Q: The target is a bacterial YhcH/YjgK/YiaL family protein, and the binder is a 91-residue minibinder.

Target sequence: MITDKLENAELYYSVNPHLSKGFRFLKINDISHLDAGKYEIDGDNVFAFVQEYNTKPAEQGVWEAHHKYIDIQYVHSGEEYLAYTHIENLRIIKEYDPEKEFYNLEGEGDKVHLKSGYFSVLFPQDGHIPQLNFKESVPVKKVVVKVAVE

Starting design: NGFTRQDKREIEAVAKRFESKVVQERFRQFMRNMDEELKKMPPDDPELDDFFKLVVKNFRYKLENNGVDSEEIFRQFQEAMERIKERKKQQ

Here is the predicted structure of the unmutated complex.
Amino acid sequence: MITDKLENAELYYSVNPHLSKGFRFLKINDISHLDAGKYEIDGDNVFAFVQEYNTKPAEQGVWEAHHKYIDIQYVHSGEEYLAYTHIENLRIIKEYDPEKEFYNLEGEGDKVHLKSGYFSVLFPQDGHIPQLNFKESVPVKKVVVKVAVE
Amino acid sequence: NGFTRQDKREIEAVAKRFESKVVQERFRQFMRNMDEELKKMPPDDPELDDFFKLVVKNFRYKLENNGVDSEEIFRQFQEAMERIKERKKQQ
Repeated sequence: MITDKLENAELYYSVNPHLSKGFRFLKINDISHLDAGKYEIDGDNVFAFVQEYNTKPAEQGVWEAHHKYIDIQYVHSGEEYLAYTHIENLRIIKEYDPEKEFYNLEGEGDKVHLKSGYFSVLFPQDGHIPQLNFKESVPVKKVVVKVAVE
Repeated sequence: NGFTRQDKREIEAVAKRFESKVVQERFRQFMRNMDEELKKMPPDDPELDDFFKLVVKNFRYKLENNGVDSEEIFRQFQEAMERIKERKKQQ
């Protein structure tokens, strides 16, 4: 798992052949002017979801992980907690759904405070719970970029 | 180096195709953001072609989001991006 400010994204471009496309999408756009929805960036290799939601209590969160995609989760406005731990520390409770491209787990991990301008990079081994309250429920505009592992 | 003087002239010609001043300024900001990324890329950067594809695809989204239905404006932009890319490669 990586967390940093968008201004430092170039440090991570070499980690995966498609990751720079995701970060450059975030940098060339004024996210405040993008409507919520799906954006194709490079076919099935790179695409993004612009999301708007209110954060939720930790009790409503469920651990998830992915097989085929790395997530770049960029917080444009608002703030949230992201729960995180390696999937080896979690138990699978719902098997992988190839149509939805995720599965669910249970257990405990650490929390990372993501403010406006921060991103996380979540690899397939990174179990996570997004969209959690830092203190109270607040509105968030976030971009989730899906980046093919290969 | 980012956009050349010729690049900026072609970009402004596209900007002037928009009737709305709000849309014109959003387009100019999009190009300024592109320029900042382009400055970081050498002429032989292996990602340069993919970067220009990203820019053209995002321009299509911006036309849709601003209710501008013009294949002529899109084609003009696409051609400008091709010329800018070729000039970049020759630096």

How does this design sit on the target?

A: Every structure and outcome here is computed, and nothing is measured. The binder lays its second and third helices against a largely helical patch. Binder Phe30, Asn33, Phe51, Leu54 and Asn58 gather around target Ile28, while binder Glu37, Glu47 and Asp50 form salt bridges with a basic stretch made of target Lys21, Arg24 and Lys27. Further along the third helix, binder Lys57 pairs with target Glu40, and binder Tyr61 rests on target Tyr39. This design is the initial template, meaning the best so far, on which each new design is built and against which it is judged.

Q: What does p.Phe30His/p.Glu47Asp do to the binder?

A: The modelled interface deteriorates sharply. In the second helix, His30 keeps the phenylalanine's contact with target Ile28, adds a hydrogen bond to its backbone and touches target Asn29. Asp47, in the third, preserves the links to target Ser20 and Arg24. However, binder Asn58 loses its packing against target Phe25 and Ile28. The fit may have shifted, but neither substitution can be singled out.

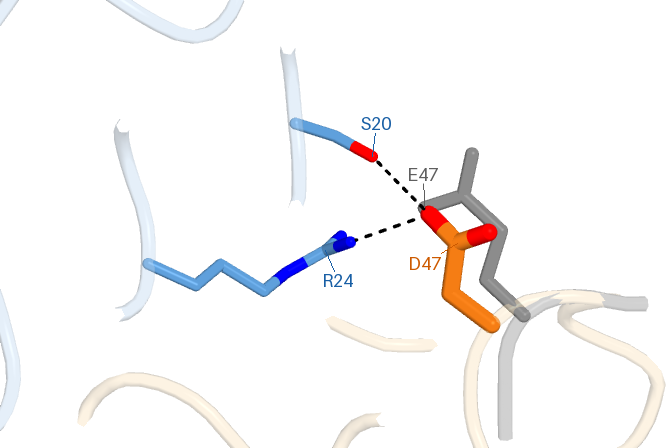
The p.Glu47Asp site, with the old side chain in gray, the new one in orange, and target Ser20 and Arg24 in blue. Each close-up shows one of several predicted models, with close polar atoms joined by dashes; a bond that most other predictions lack is treated as absent in the text.

Q: How about p.Asp50Glu/p.Asn58Pro, both in the third helix?

A: This pair is predicted to weaken binding greatly. Glu50 still touches target Lys21, but loses the salt bridge and lies near the similarly charged target Asp42. Pro58 gives up the asparagine's contacts with target Phe25, Ile28 and Asn29. Proline also lacks the backbone hydrogen that a helix uses for bonding, so distortion may contribute.

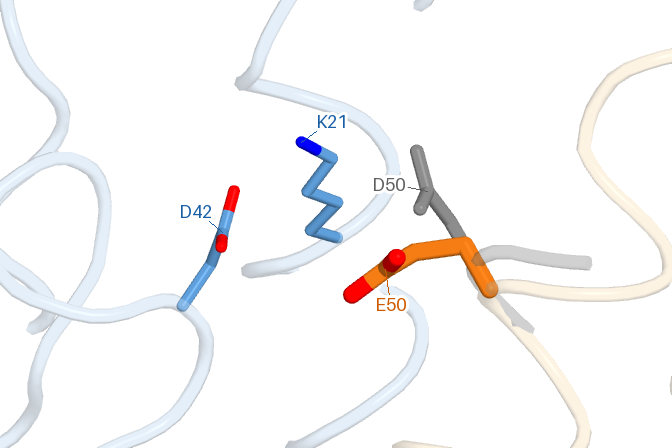
The p.Asp50Glu substitution with target Lys21 and Asp42.

Q: What happens with p.Glu37Ile/p.Lys57Arg?

A: Predicted binding is far weaker, and the binder cannot be placed reliably. In the template, Glu37 reaches from the second helix to pair with target Arg24 and Lys27, which isoleucine cannot do. Arginine keeps the charge that Lys57 offers target Glu40, making position 37 the likelier cause, though this design does not isolate it.

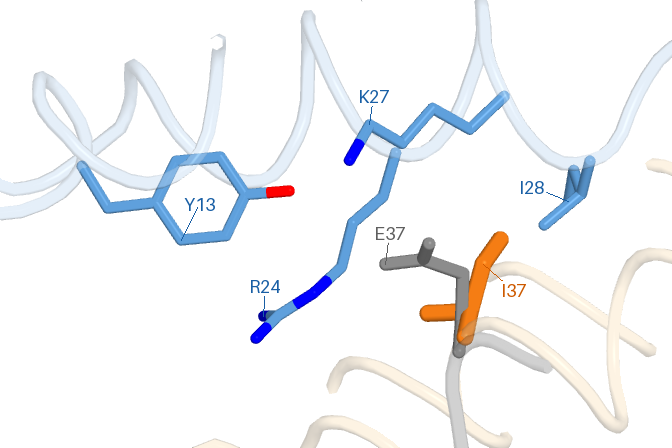
The p.Glu37Ile variant laid onto the template's pose, with target Tyr13, Arg24, Lys27 and Ile28.

Q: And p.Arg26Lys/p.Lys40Leu, in the second helix?

A: The modelled interface is about as good as before, so the template stays. Lys26 lies against target His33 as the arginine does. Leu40 still touches target Glu10, giving up the salt bridge to it but also removing a positive charge near target Lys27. Those effects may offset each other.

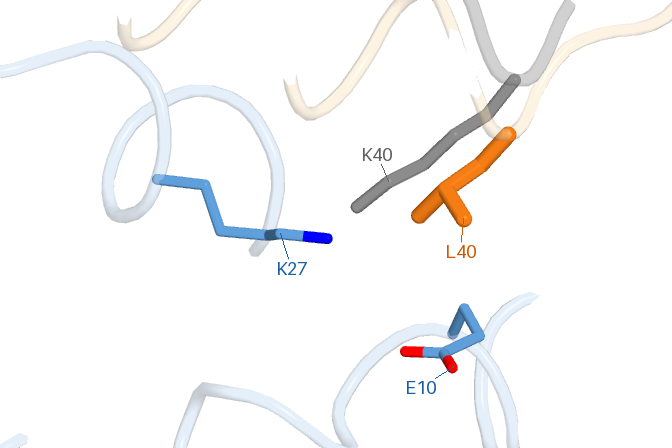
The p.Lys40Leu substitution beside target Glu10 and Lys27.

Q: How does p.Met41Phe/p.Asp50Asn fare?

A: It is expected to weaken binding severely. Phe41, in a binder loop, takes over the methionine's contact with target Arg24, while neutral Asn50 loses the salt bridge to target Lys21 and only grazes it. Binder Glu37 and Glu47 also stop pairing with target Arg24. Disruption of this charged network is a plausible cause, whichever substitution drives it.

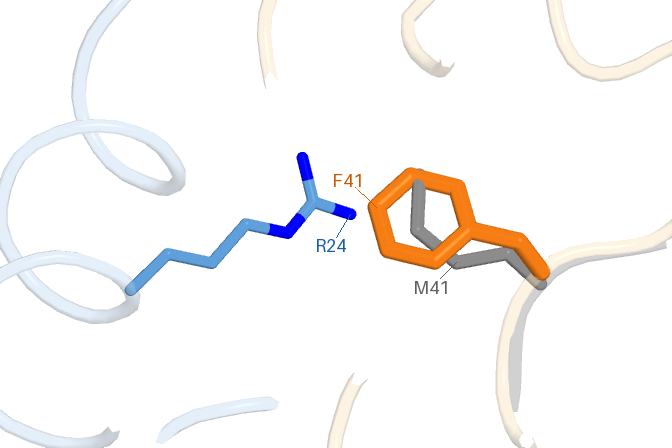
The p.Met41Phe substitution next to target Arg24.

Q: What comes of p.Arg26Ser/p.Glu37Asp?

A: The modelled interface deteriorates badly, leaving no trustworthy arrangement to inspect. Serine offers much less surface than the arginine that meets target His33. Aspartate keeps the charge at 37 but is a carbon shorter, so reach toward target Arg24 and Lys27 may matter too. Either substitution could be responsible.

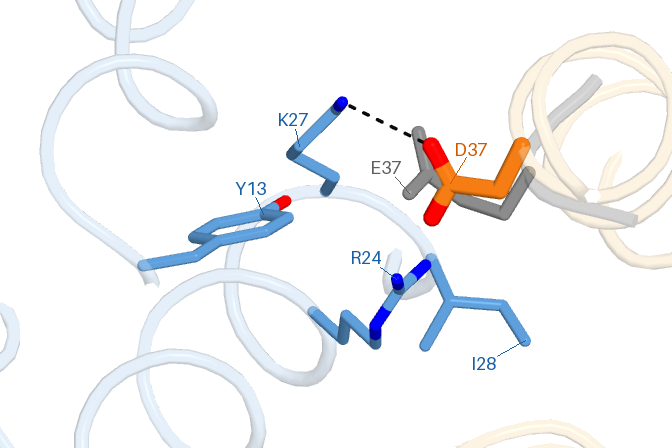
The p.Glu37Asp substitution with target Tyr13, Arg24, Lys27 and Ile28.

Q: What about p.Arg26Tyr/p.Glu37Leu at the same positions?

A: A large loss of binding is predicted, and the binder's position is again uncertain. Whether tyrosine could replace arginine against target His33 is therefore unknown. Leucine cannot form the glutamate's salt bridges, which suggests a poor match for this basic part of the target.

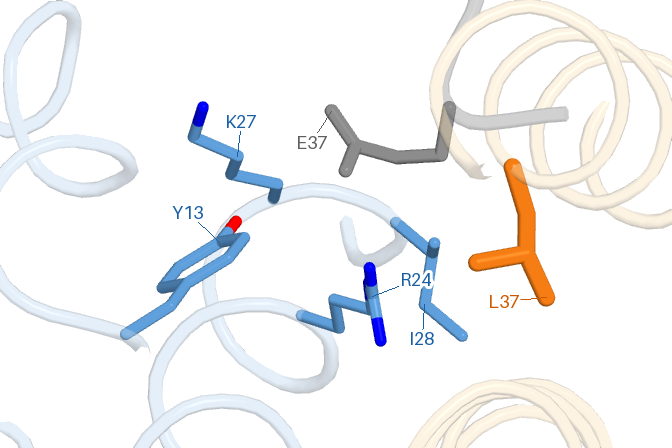
The p.Glu37Leu variant superposed on the template's pose, near target Tyr13, Arg24, Lys27 and Ile28.

Q: What is the effect of p.Met34Val/p.Lys62Asn?

A: The modelled interface improves, and this design becomes the template. In the second helix, Met34 hardly reaches target Ile28, whereas the compact, branched valine sits against it. In the third, Asn62 drops the lysine's hydrogen bond to target Asn29 and only brushes that residue and target Leu34. Binder Glu37 also loses its salt bridge to target Arg24. Better hydrophobic packing may outweigh these losses, but the credit belongs to the pair.

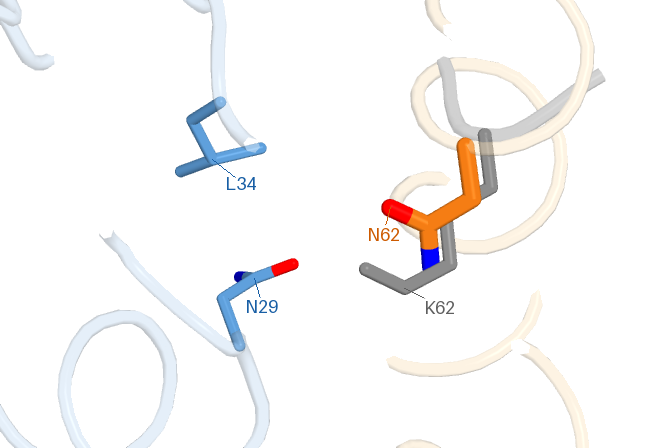
The p.Lys62Asn substitution with target Asn29 and Leu34.

Q: What does p.Arg32Glu do?

A: Predicted binding is essentially unchanged, and the substitution is not kept. Neither side chain at this second-helix position makes lasting contact with the target, which probably explains why reversing the charge matters so little.

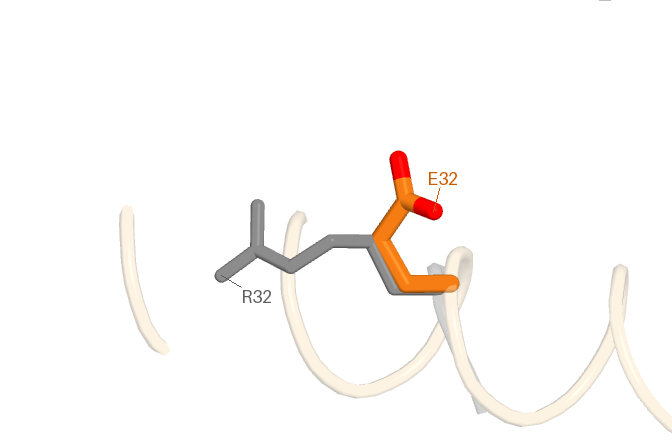
The p.Arg32Glu substitution, with no target residue near enough to be drawn.

Q: And the same exchange at another site, p.Arg26Glu?

A: Here it is predicted to weaken binding. Both arginine and glutamate rest against target His33, so the contacts do not explain the difference. Since lysine is tolerated in an earlier pair, the position may prefer a positive charge.

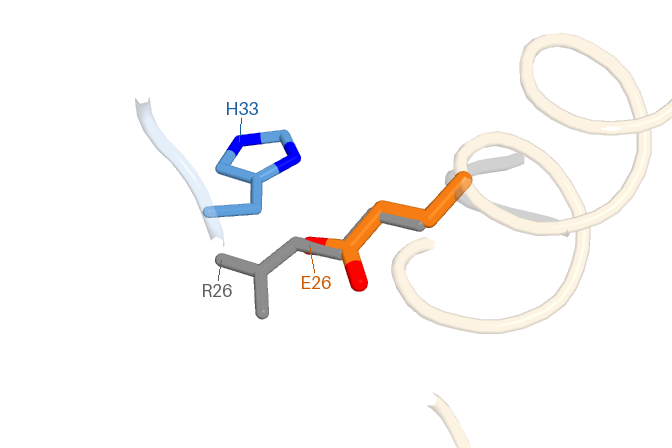
The p.Arg26Glu substitution beside target His33.

Q: How does p.Arg26Ala/p.Lys57Tyr turn out?

A: The modelled interface deteriorates greatly. Ala26 no longer reaches target His33. Tyr57 loses the lysine's salt bridge to target Glu40, along with its packing against that residue and Ile41 on the target's strand. Binder Glu37 regains its pairing with target Arg24, but that apparently cannot compensate for contacts lost from both helices.

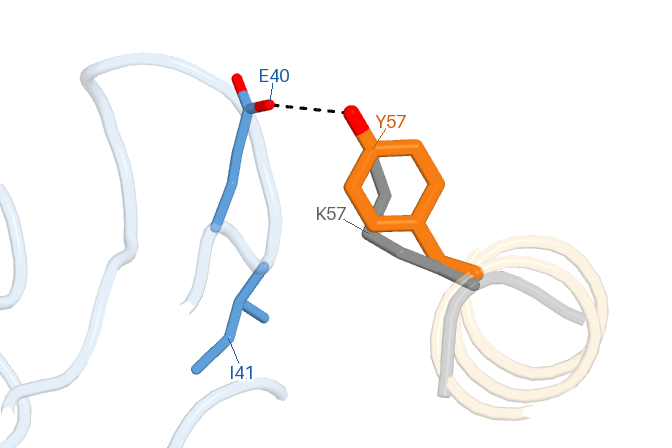
The p.Lys57Tyr substitution with target Glu40 and Ile41.

Q: What follows from p.Phe51Asn, in the third helix?

A: On its own, it is predicted to weaken binding drastically. The phenylalanine ring lies against target Arg24 and Ile28, while the small, polar asparagine only skims Arg24. A new hydrogen bond from binder Glu37 to target Tyr13 does not make up for it. This spot seems to need a broad nonpolar surface.

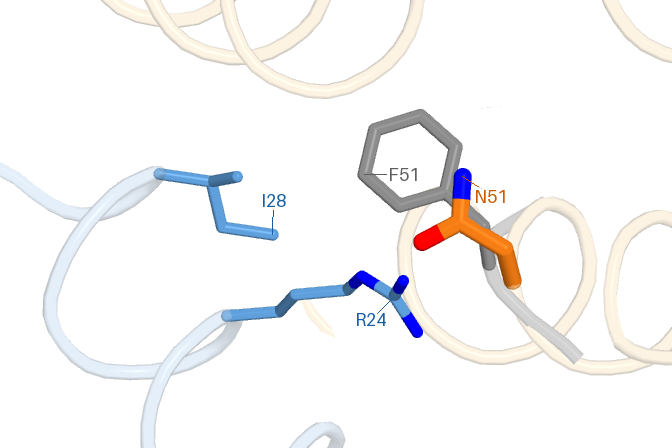
The p.Phe51Asn substitution near target Arg24 and Ile28.

Q: And p.Asn58Ser?

A: This substitution is predicted to strengthen binding, and it joins Val34 and Asn62 in the template. Serine keeps the hydrogen bond to target Asn29 while giving up the asparagine's packing against target Phe25 and Ile28. Binder Glu37 now touches target Ile28. Perhaps a smaller polar side chain lets the helices settle more comfortably.

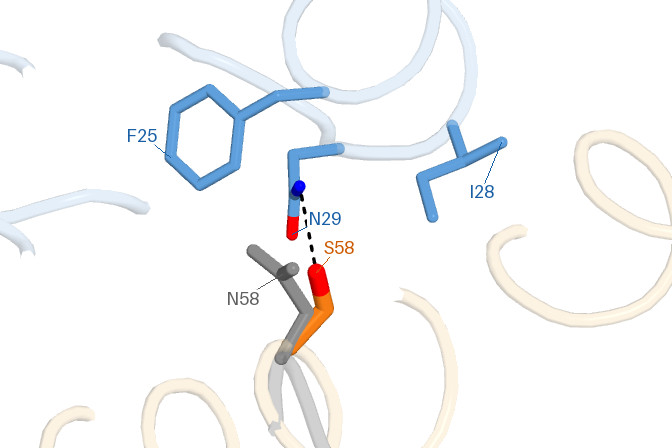
The p.Asn58Ser substitution with target Phe25, Ile28 and Asn29.

Q: What happens with p.Phe30Thr/p.Glu37Lys?

A: The modelled interface deteriorates steeply, and no dependable binding geometry emerges. Threonine removes the ring that lies on target Ile28. Lysine puts a positive charge where the template's glutamate pairs with target Lys27. Repulsion there could outweigh any attraction to nearby target Glu10, although the substitutions' effects cannot be separated.

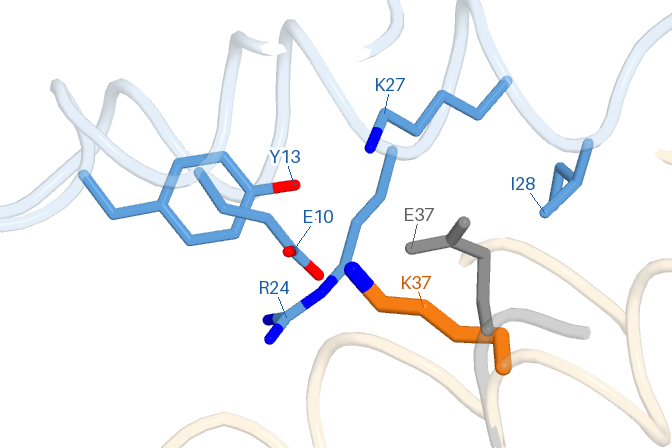
The p.Glu37Lys variant placed on the template's pose, with target Glu10, Tyr13, Arg24, Lys27 and Ile28.

Q: How does p.Ser58Leu compare with the template?

A: Binding is expected to weaken. Leucine restores packing against target Phe25 and Ile28 but cannot hydrogen-bond to target Asn29. Elsewhere, binder Glu37 gains contacts with target Tyr13 and Arg24, while binder Met41 leaves target Arg24 and binder Glu47 loses its bond to target Ser20. At 58, the polar link seems worth more than added bulk.

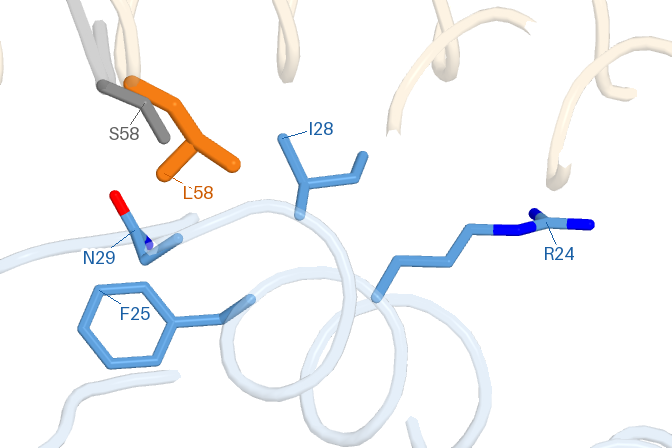
The p.Ser58Leu substitution among target Arg24, Phe25, Ile28 and Asn29.

Q: What about p.Lys57Arg/p.Ser58Asn?

A: The modelled interface deteriorates, so the template stays. Arg57 retains the salt bridge to target Glu40 but loses the lysine's contact with target Ile41. Asn58 keeps the bond to target Asn29 and again touches target Phe25 and Ile28, while binder Glu37 and Asn65 lose packing against target Ile28 and Asp35, respectively. This agrees with the earlier preference for serine, though arginine may contribute.

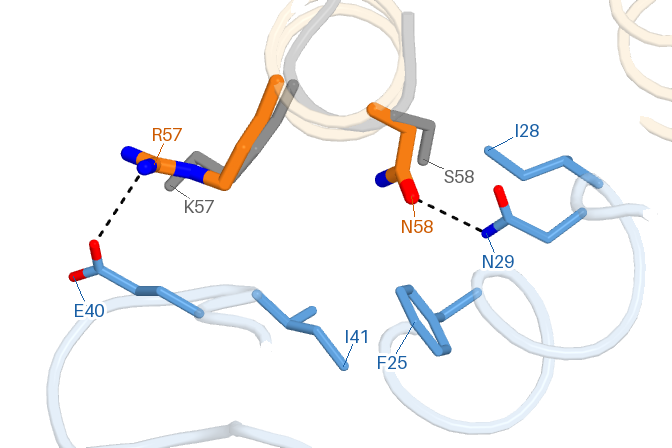
The p.Lys57Arg/p.Ser58Asn substitutions with target Phe25, Ile28, Asn29, Glu40 and Ile41.

Q: Which design is best overall?

A: It is the one carrying p.Met34Val/p.Asn58Ser/p.Lys62Asn. Its modelled interface is far better than the starting design's and is predicted with confidence.

Final design: NGFTRQDKREIEAVAKRFESKVVQERFRQFMRNVDEELKKMPPDDPELDDFFKLVVKSFRYNLENNGVDSEEIFRQFQEAMERIKERKKQQ

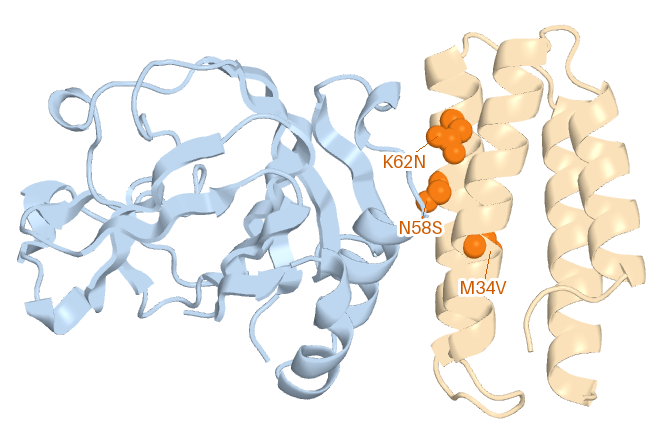
The whole final complex, with the target in pale blue, the binder in pale orange and the side chains changed by p.Met34Val/p.Asn58Ser/p.Lys62Asn as orange spheres.

Q: What does this target want from a binder?

A: The predictions favor a nonpolar core over target Ile28, Phe25 and the side chain of Arg24, supplied by binder Phe30, Val34, Phe51 and Leu54. The evidence is most direct for Phe51, while Val34 is supported only together with Asn62. Beside that core, binder position 58 does best with a small side chain that hydrogen-bonds to target Asn29.

Around the core, they favor complementary charges: binder Glu37, Glu47 and Asp50 facing target Lys27, Arg24 and Lys21, respectively, and binder Lys57 facing target Glu40. A long, basic side chain at binder position 26 appears to suit target His33. Binder Asn33, Tyr61 and Asn65 add packing and hydrogen bonds, although, like Leu54, they are never varied.

The predictions argue against a small polar residue at 51, an acid at 26 and leucine at 58. Less directly, they discourage proline at 58 and any replacement of Glu37, since every design that changes it loses a reliable placement, though always alongside another substitution.